Biochemist: What surface does this nanobody cover?

Structural biologist: A mostly helical patch, with adjoining loops, on a cyanobacterial Apea-like HEPN domain-containing protein. All structures and binding effects here are computed, and none has been checked by experiment.

Biochemist: The target is: MFLVQDSSLSRENRIKQFLTEEPSLSALLSVIHFEWTLRRAIIAIGTSPNVLVRAKLKNCHGLDKYKDVWKDEVFPNVQLRLPEVVQNWDGLGRAFRLRHRLVHGATSCEPGYARERVDWAIDAANDVRAICIDKNINLDARLPVRRNAKS

The starting nanobody, numbered sequentially rather than by an antibody scheme, is: DVQLVESGGGSVQAGGSLRLSCAASGKTYSIKGMGWFRQAPGKEREGVAAGLVLYGRTYYADSVKGRFTVSLDNAENTVYLQMNSLKPEDTALYYCAAEKGATLDMLNPAGVDYWGQGTQVTVSS

The first trial is L54->Y in CDR2, where leucine rests against target Q87. Would it be a stronger or weaker candidate?

Structural biologist: Neither; the predictions are about equal. Tyrosine also meets Q87, so the ring apparently adds little.

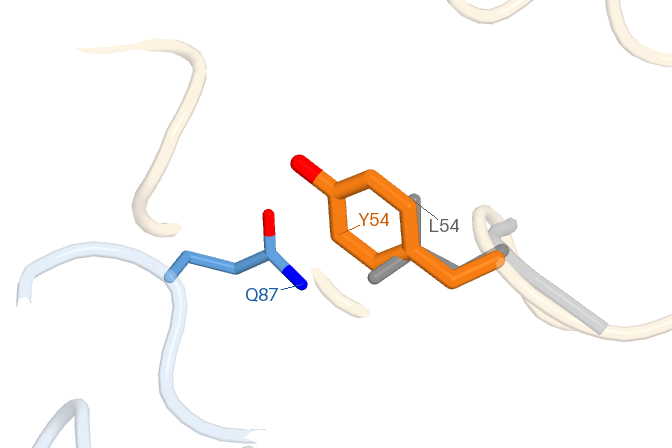
L54->Y beside Q87, with the old side chain gray, the new one orange and target residues blue. Only one of the repeated predictions is pictured each time, with dashes for its possible hydrogen bonds; the text goes by what most predictions agree on, which may be fewer bonds.

Biochemist: Binder Y55, also in CDR2, lies against target A130, I131 and D134. Would Y55->F tighten or loosen the grip?

Structural biologist: Loosen it, in the model. Phenylalanine keeps those neighbors and adds target L80, so the contacts don't explain the decline. We keep tyrosine.

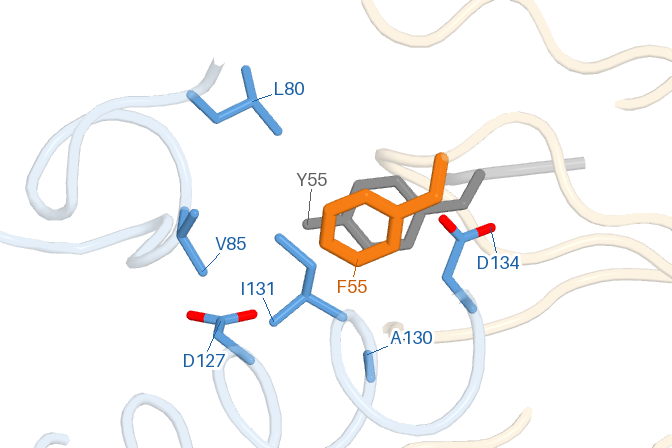
Y55->F among target L80, A130, I131 and D134.

Biochemist: Consider Y29->M + A102->S. In CDR1, Y29 grazes target D123; in CDR3, A102 makes a backbone hydrogen bond to target R129. Is binding raised, lowered or preserved?

Structural biologist: Lowered sharply, by prediction, with no reliable placement on the target. Either the lost ring or the added hydroxyl could be responsible.

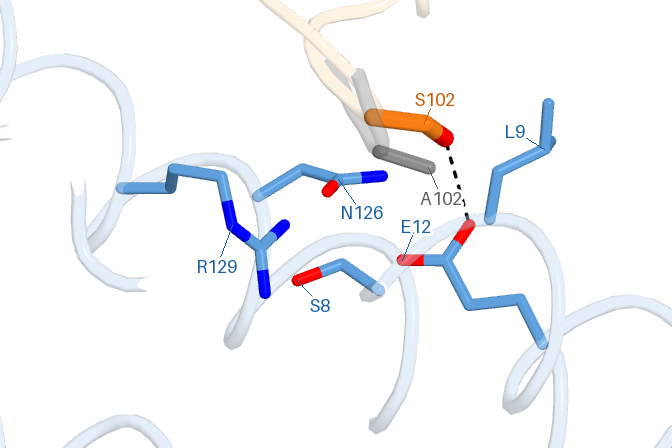
A102->S near target N126 and R129.

Biochemist: CDR3's L104 leans on target I133. With L104->F, should we expect improvement?

Structural biologist: Yes, improvement is expected. Phenylalanine reaches target loop residues N136, I137 and N138, and binder R57 gains a hydrogen bond to N136. The broader ring probably covers that loop better. This becomes the parent sequence.

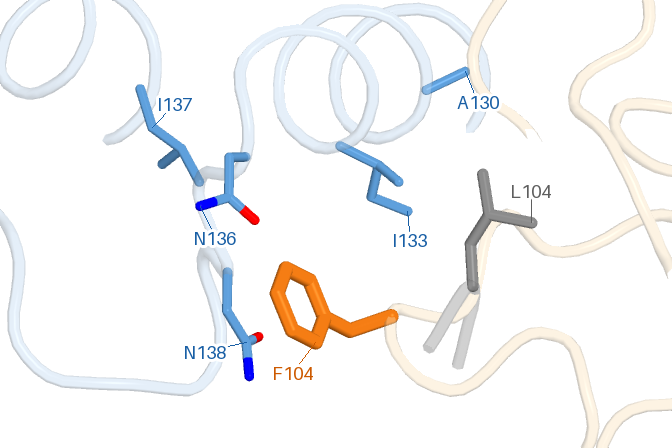
L104->F beside target I133, N136, I137 and N138.

Biochemist: Next is K32->Q + L52->V. CDR1's K32 forms salt bridges with target D123 and D127, while CDR2's L52 contacts target I133 and D134. Stronger or weaker?

Structural biologist: Much weaker, the prediction suggests, and no dependable complex emerges. Glutamine gives up the charge and valine shortens a hydrophobic side chain, but their effects can't be separated.

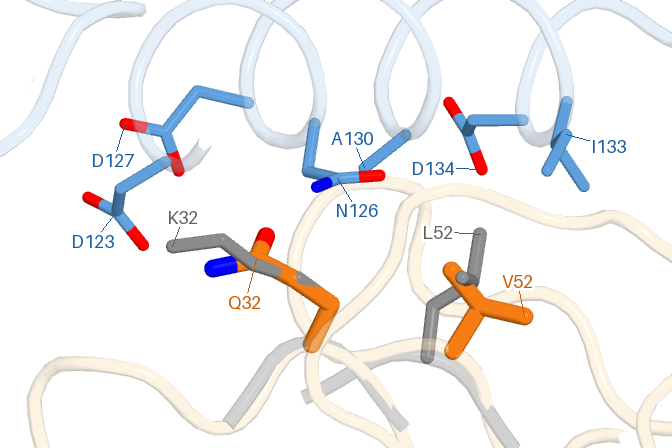
K32->Q + L52->V, overlaid on the parent's pose, near target D123, D127, I133 and D134.

Biochemist: Would L52->K + T103->G tighten or loosen the grip? L52 meets target I133 and D134, and CDR3's T103 only brushes I133.

Structural biologist: Loosen it greatly, as modeled, leaving the binding position uncertain. A charge beside isoleucine may be costly, or glycine may make CDR3 too flexible.

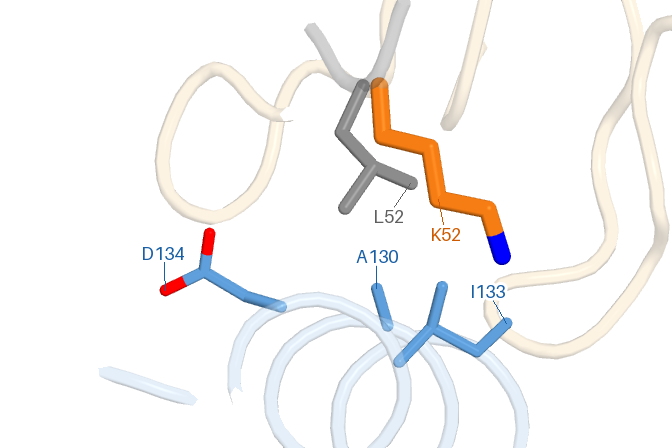
L52->K, overlaid on the parent's pose, near target A130, I133 and D134.

Biochemist: Consider L52->Y + F104->L, changing that same leucine and the ring covering target N136, I137 and N138. What happens to binding?

Structural biologist: It is predicted to fall steeply, with no trustworthy pose. This variant is simply the starting design with tyrosine at 52, which implicates that residue, perhaps through its bulk.

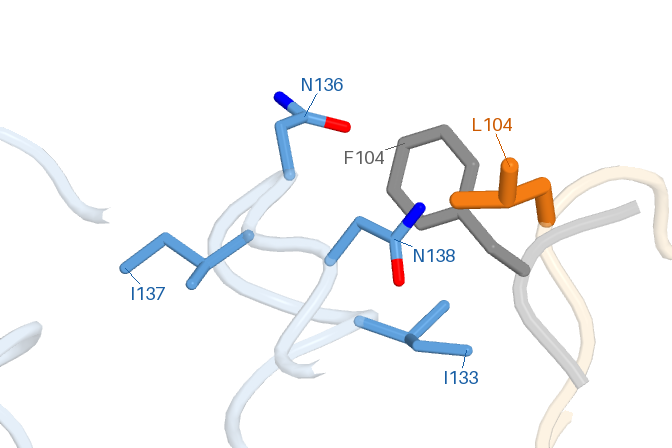
F104->L beside target I133, N136, I137 and N138.

Biochemist: Should we expect improvement from K32->Y + R57->T? K32 pairs with target D123 and D127; CDR2's R57 touches target D134 and hydrogen-bonds to N136.

Structural biologist: No, expect a large decline, without a credible docking arrangement. Removing positive charge from both positions plausibly suits this acidic surface poorly, though size and shape change too.

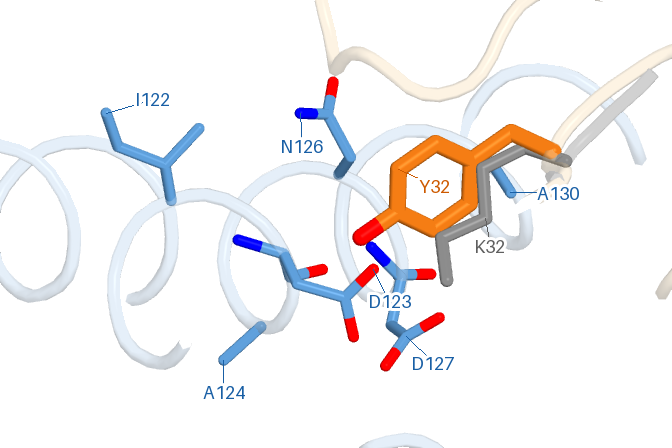
K32->Y, overlaid on the parent's pose, near target D123, N126 and D127.

Biochemist: K32->R + R57->K swaps the basic residues making those same contacts. A stronger or weaker candidate?

Structural biologist: Far weaker in the prediction, again lacking a convincing pose. Charge alone seems insufficient; geometry probably matters at one or both positions.

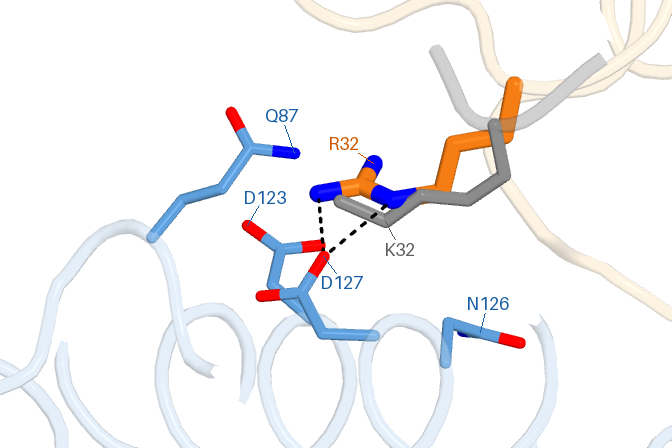
K32->R near target Q87, D123, N126 and D127.

Biochemist: Now Y55->F + G101->L. Y55 lies on target A130, I131 and D134, and CDR3's G101 skims target N126 and R129. A tighter or looser grip?

Structural biologist: Tighter, by prediction, and this becomes the parent sequence. F55 adds target L80, while L101 still only skims its neighbors. Binder Y29 gains hydrogen bonds to target Q87 and W120 and contact with N88, although the K32 salt bridge to D123 is among the losses. Leucine might steady CDR3, but it is never assessed alone.

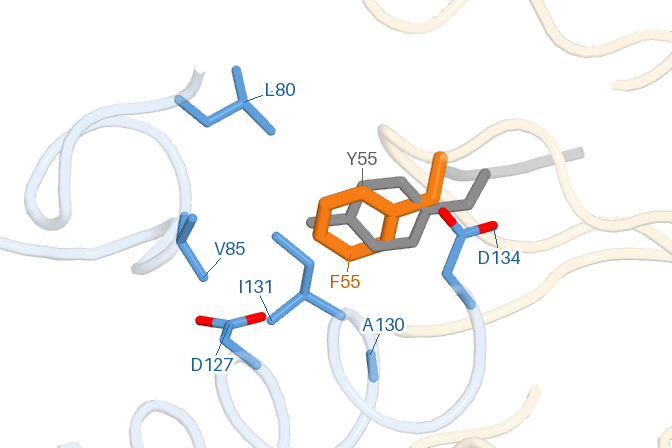
Y55->F among target L80, A130, I131 and D134.

Biochemist: Consider L101->W + T103->V. L101 lightly touches target N126 and R129, as T103 does I133. Does this raise, lower or preserve binding?

Structural biologist: It lowers predicted binding greatly. Tryptophan spreads across target S8, L9, E12, N126 and R129, valine stays marginal, and binder G56 loses its backbone hydrogen bond to target D134. The extra bulk or the lost threonine hydroxyl might disturb the loop.

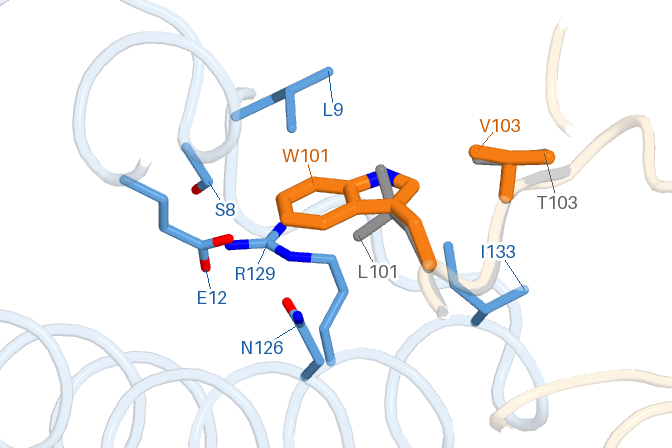
L101->W + T103->V near target S8, L9, E12, N126, R129 and I133.

Biochemist: Should T103->M alone, at that glancing contact with target I133, improve the binder?

Structural biologist: No, a steep decline is expected. Methionine hardly reaches I133 either, while binder G56 loses its bond to D134 and R57 its packing against I133. Threonine may support the loop's shape, though the contacts don't establish that.

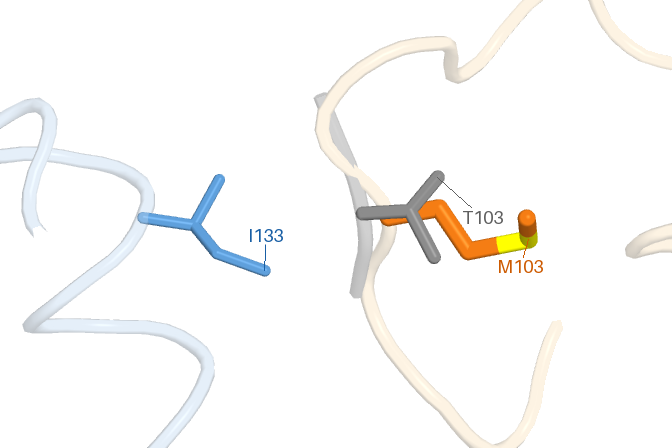
T103->M beside target I133.

Biochemist: K32 now bridges to target D127, touches N126 and hydrogen-bonds to D123's backbone. Is K32->R stronger or weaker?

Structural biologist: Neither; it models as roughly equivalent. Arginine bridges both aspartates and reaches target A130, but binder Y29 loses its bond to Q87 and F104 its contact with I137. These may cancel, and the parent sequence stands. It also casts suspicion on R57->K in the earlier swap.

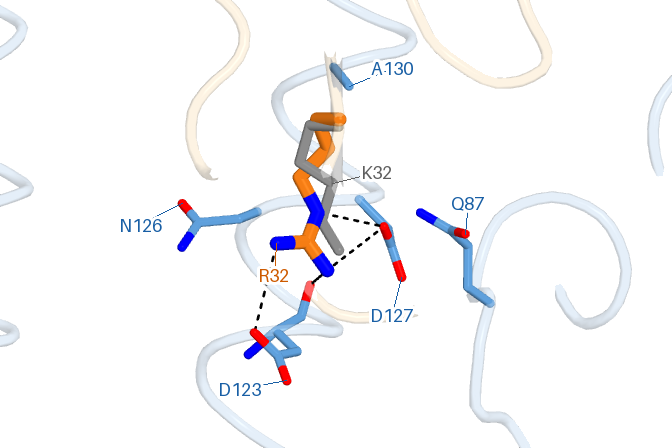
K32->R near target D123, N126, D127 and A130.

Biochemist: R57 lies along target I133 and D134, hydrogen-bonding to both and to N136. Would R57->Q tighten or loosen the grip?

Structural biologist: Loosen it considerably, the model says. Glutamine retains only contact with D134. Arginine's reach and branched, hydrogen-donating tip probably matter, which would also fit the threonine and lysine variants.

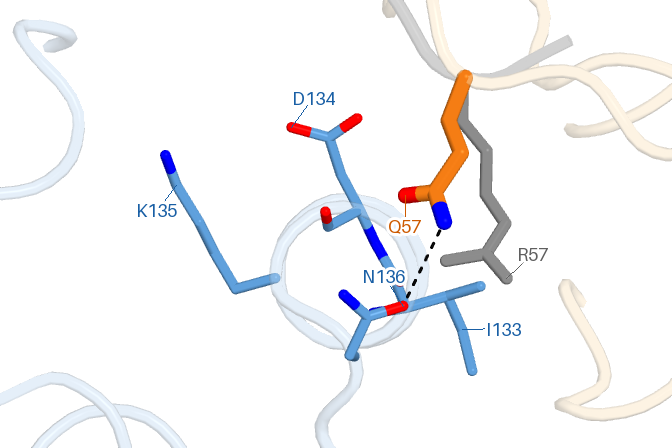
R57->Q near target I133, D134 and N136.

Biochemist: Consider K32->N + F55->Y. K32 engages target D123, N126 and D127; F55 contacts target L80, A130, I131 and D134. Raised, lowered or preserved?

Structural biologist: Predicted binding is raised, giving a new parent sequence. N32 hydrogen-bonds to target Q87 and D127 and touches A130, so a salt bridge here appears dispensable. Y55 keeps the same neighbors. Either mutation could contribute. The G56 bond to D134 disappears here too, so its loss alone seems a poor explanation for earlier declines.

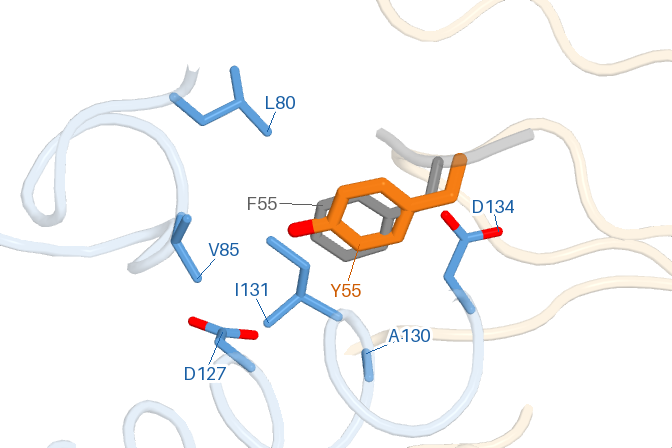
F55->Y among target L80, A130, I131 and D134.

Biochemist: Should we expect improvement from Y55->F + G56->W? Y55 occupies that same patch, and CDR2's G56 just grazes target D134.

Structural biologist: No, expect a severe decline, with no reliable complex. Phenylalanine has been accommodated before, so I suspect tryptophan crowds the site or strains a turn needing glycine, though the pair isn't separated.

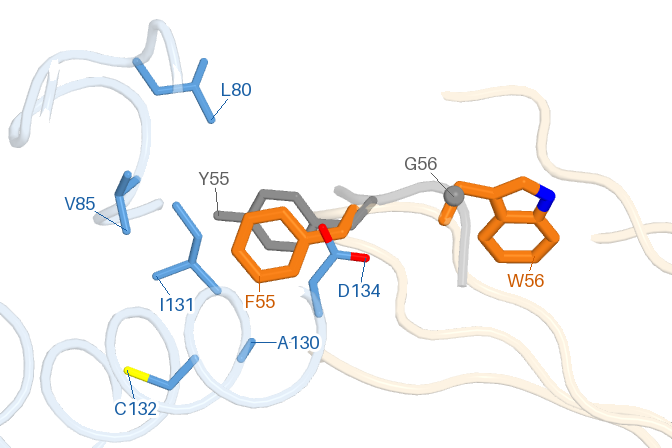
Y55->F + G56->W, overlaid on the parent's pose, near target L80, A130, I131 and D134.

Biochemist: Which design comes out best overall?

Structural biologist: The one carrying K32->N + G101->L + L104->F, with tyrosine restored at 55. Its predicted binding is far better than the start's, and its interface is modeled with confidence.

Its sequence is: DVQLVESGGGSVQAGGSLRLSCAASGKTYSINGMGWFRQAPGKEREGVAAGLVLYGRTYYADSVKGRFTVSLDNAENTVYLQMNSLKPEDTALYYCAAEKLATFDMLNPAGVDYWGQGTQVTVSS

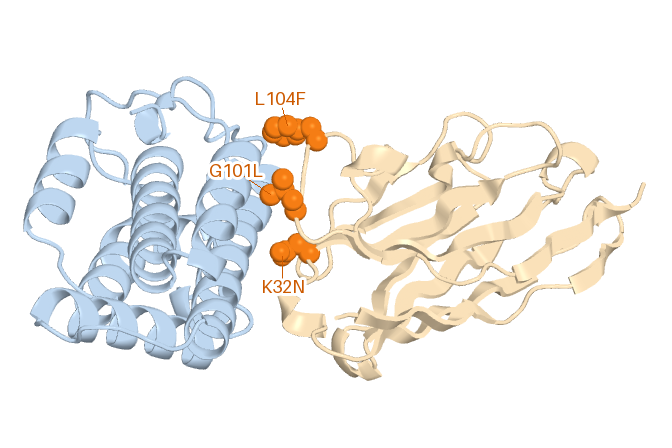
The final complex, with the target pale blue, the binder pale orange and side chains differing from the start as orange spheres.

Biochemist: So what does this target want from a binder?

Structural biologist: The predictions favor aromatic cover and well-placed hydrogen bonds. Binder F104 covers target I133 and the N136 to N138 loop, Y55 lies against L80, A130, I131 and D134, and Y29 meets Q87, N88 and W120. Position 57 favors arginine, bonding to N136 and the I133 backbone. Position 32 suits a hydrogen-bond donor facing D127, with asparagine in the best design.

They also favor keeping leucine at 52 and threonine at 103, and, more tentatively, glycine at 56, leucine at 101 and alanine at 102, whose changes all came paired. Avoid replacing R57, be wary of tryptophan at 56 or 101, and don't assume that extra contacts or salt bridges mean better predicted binding.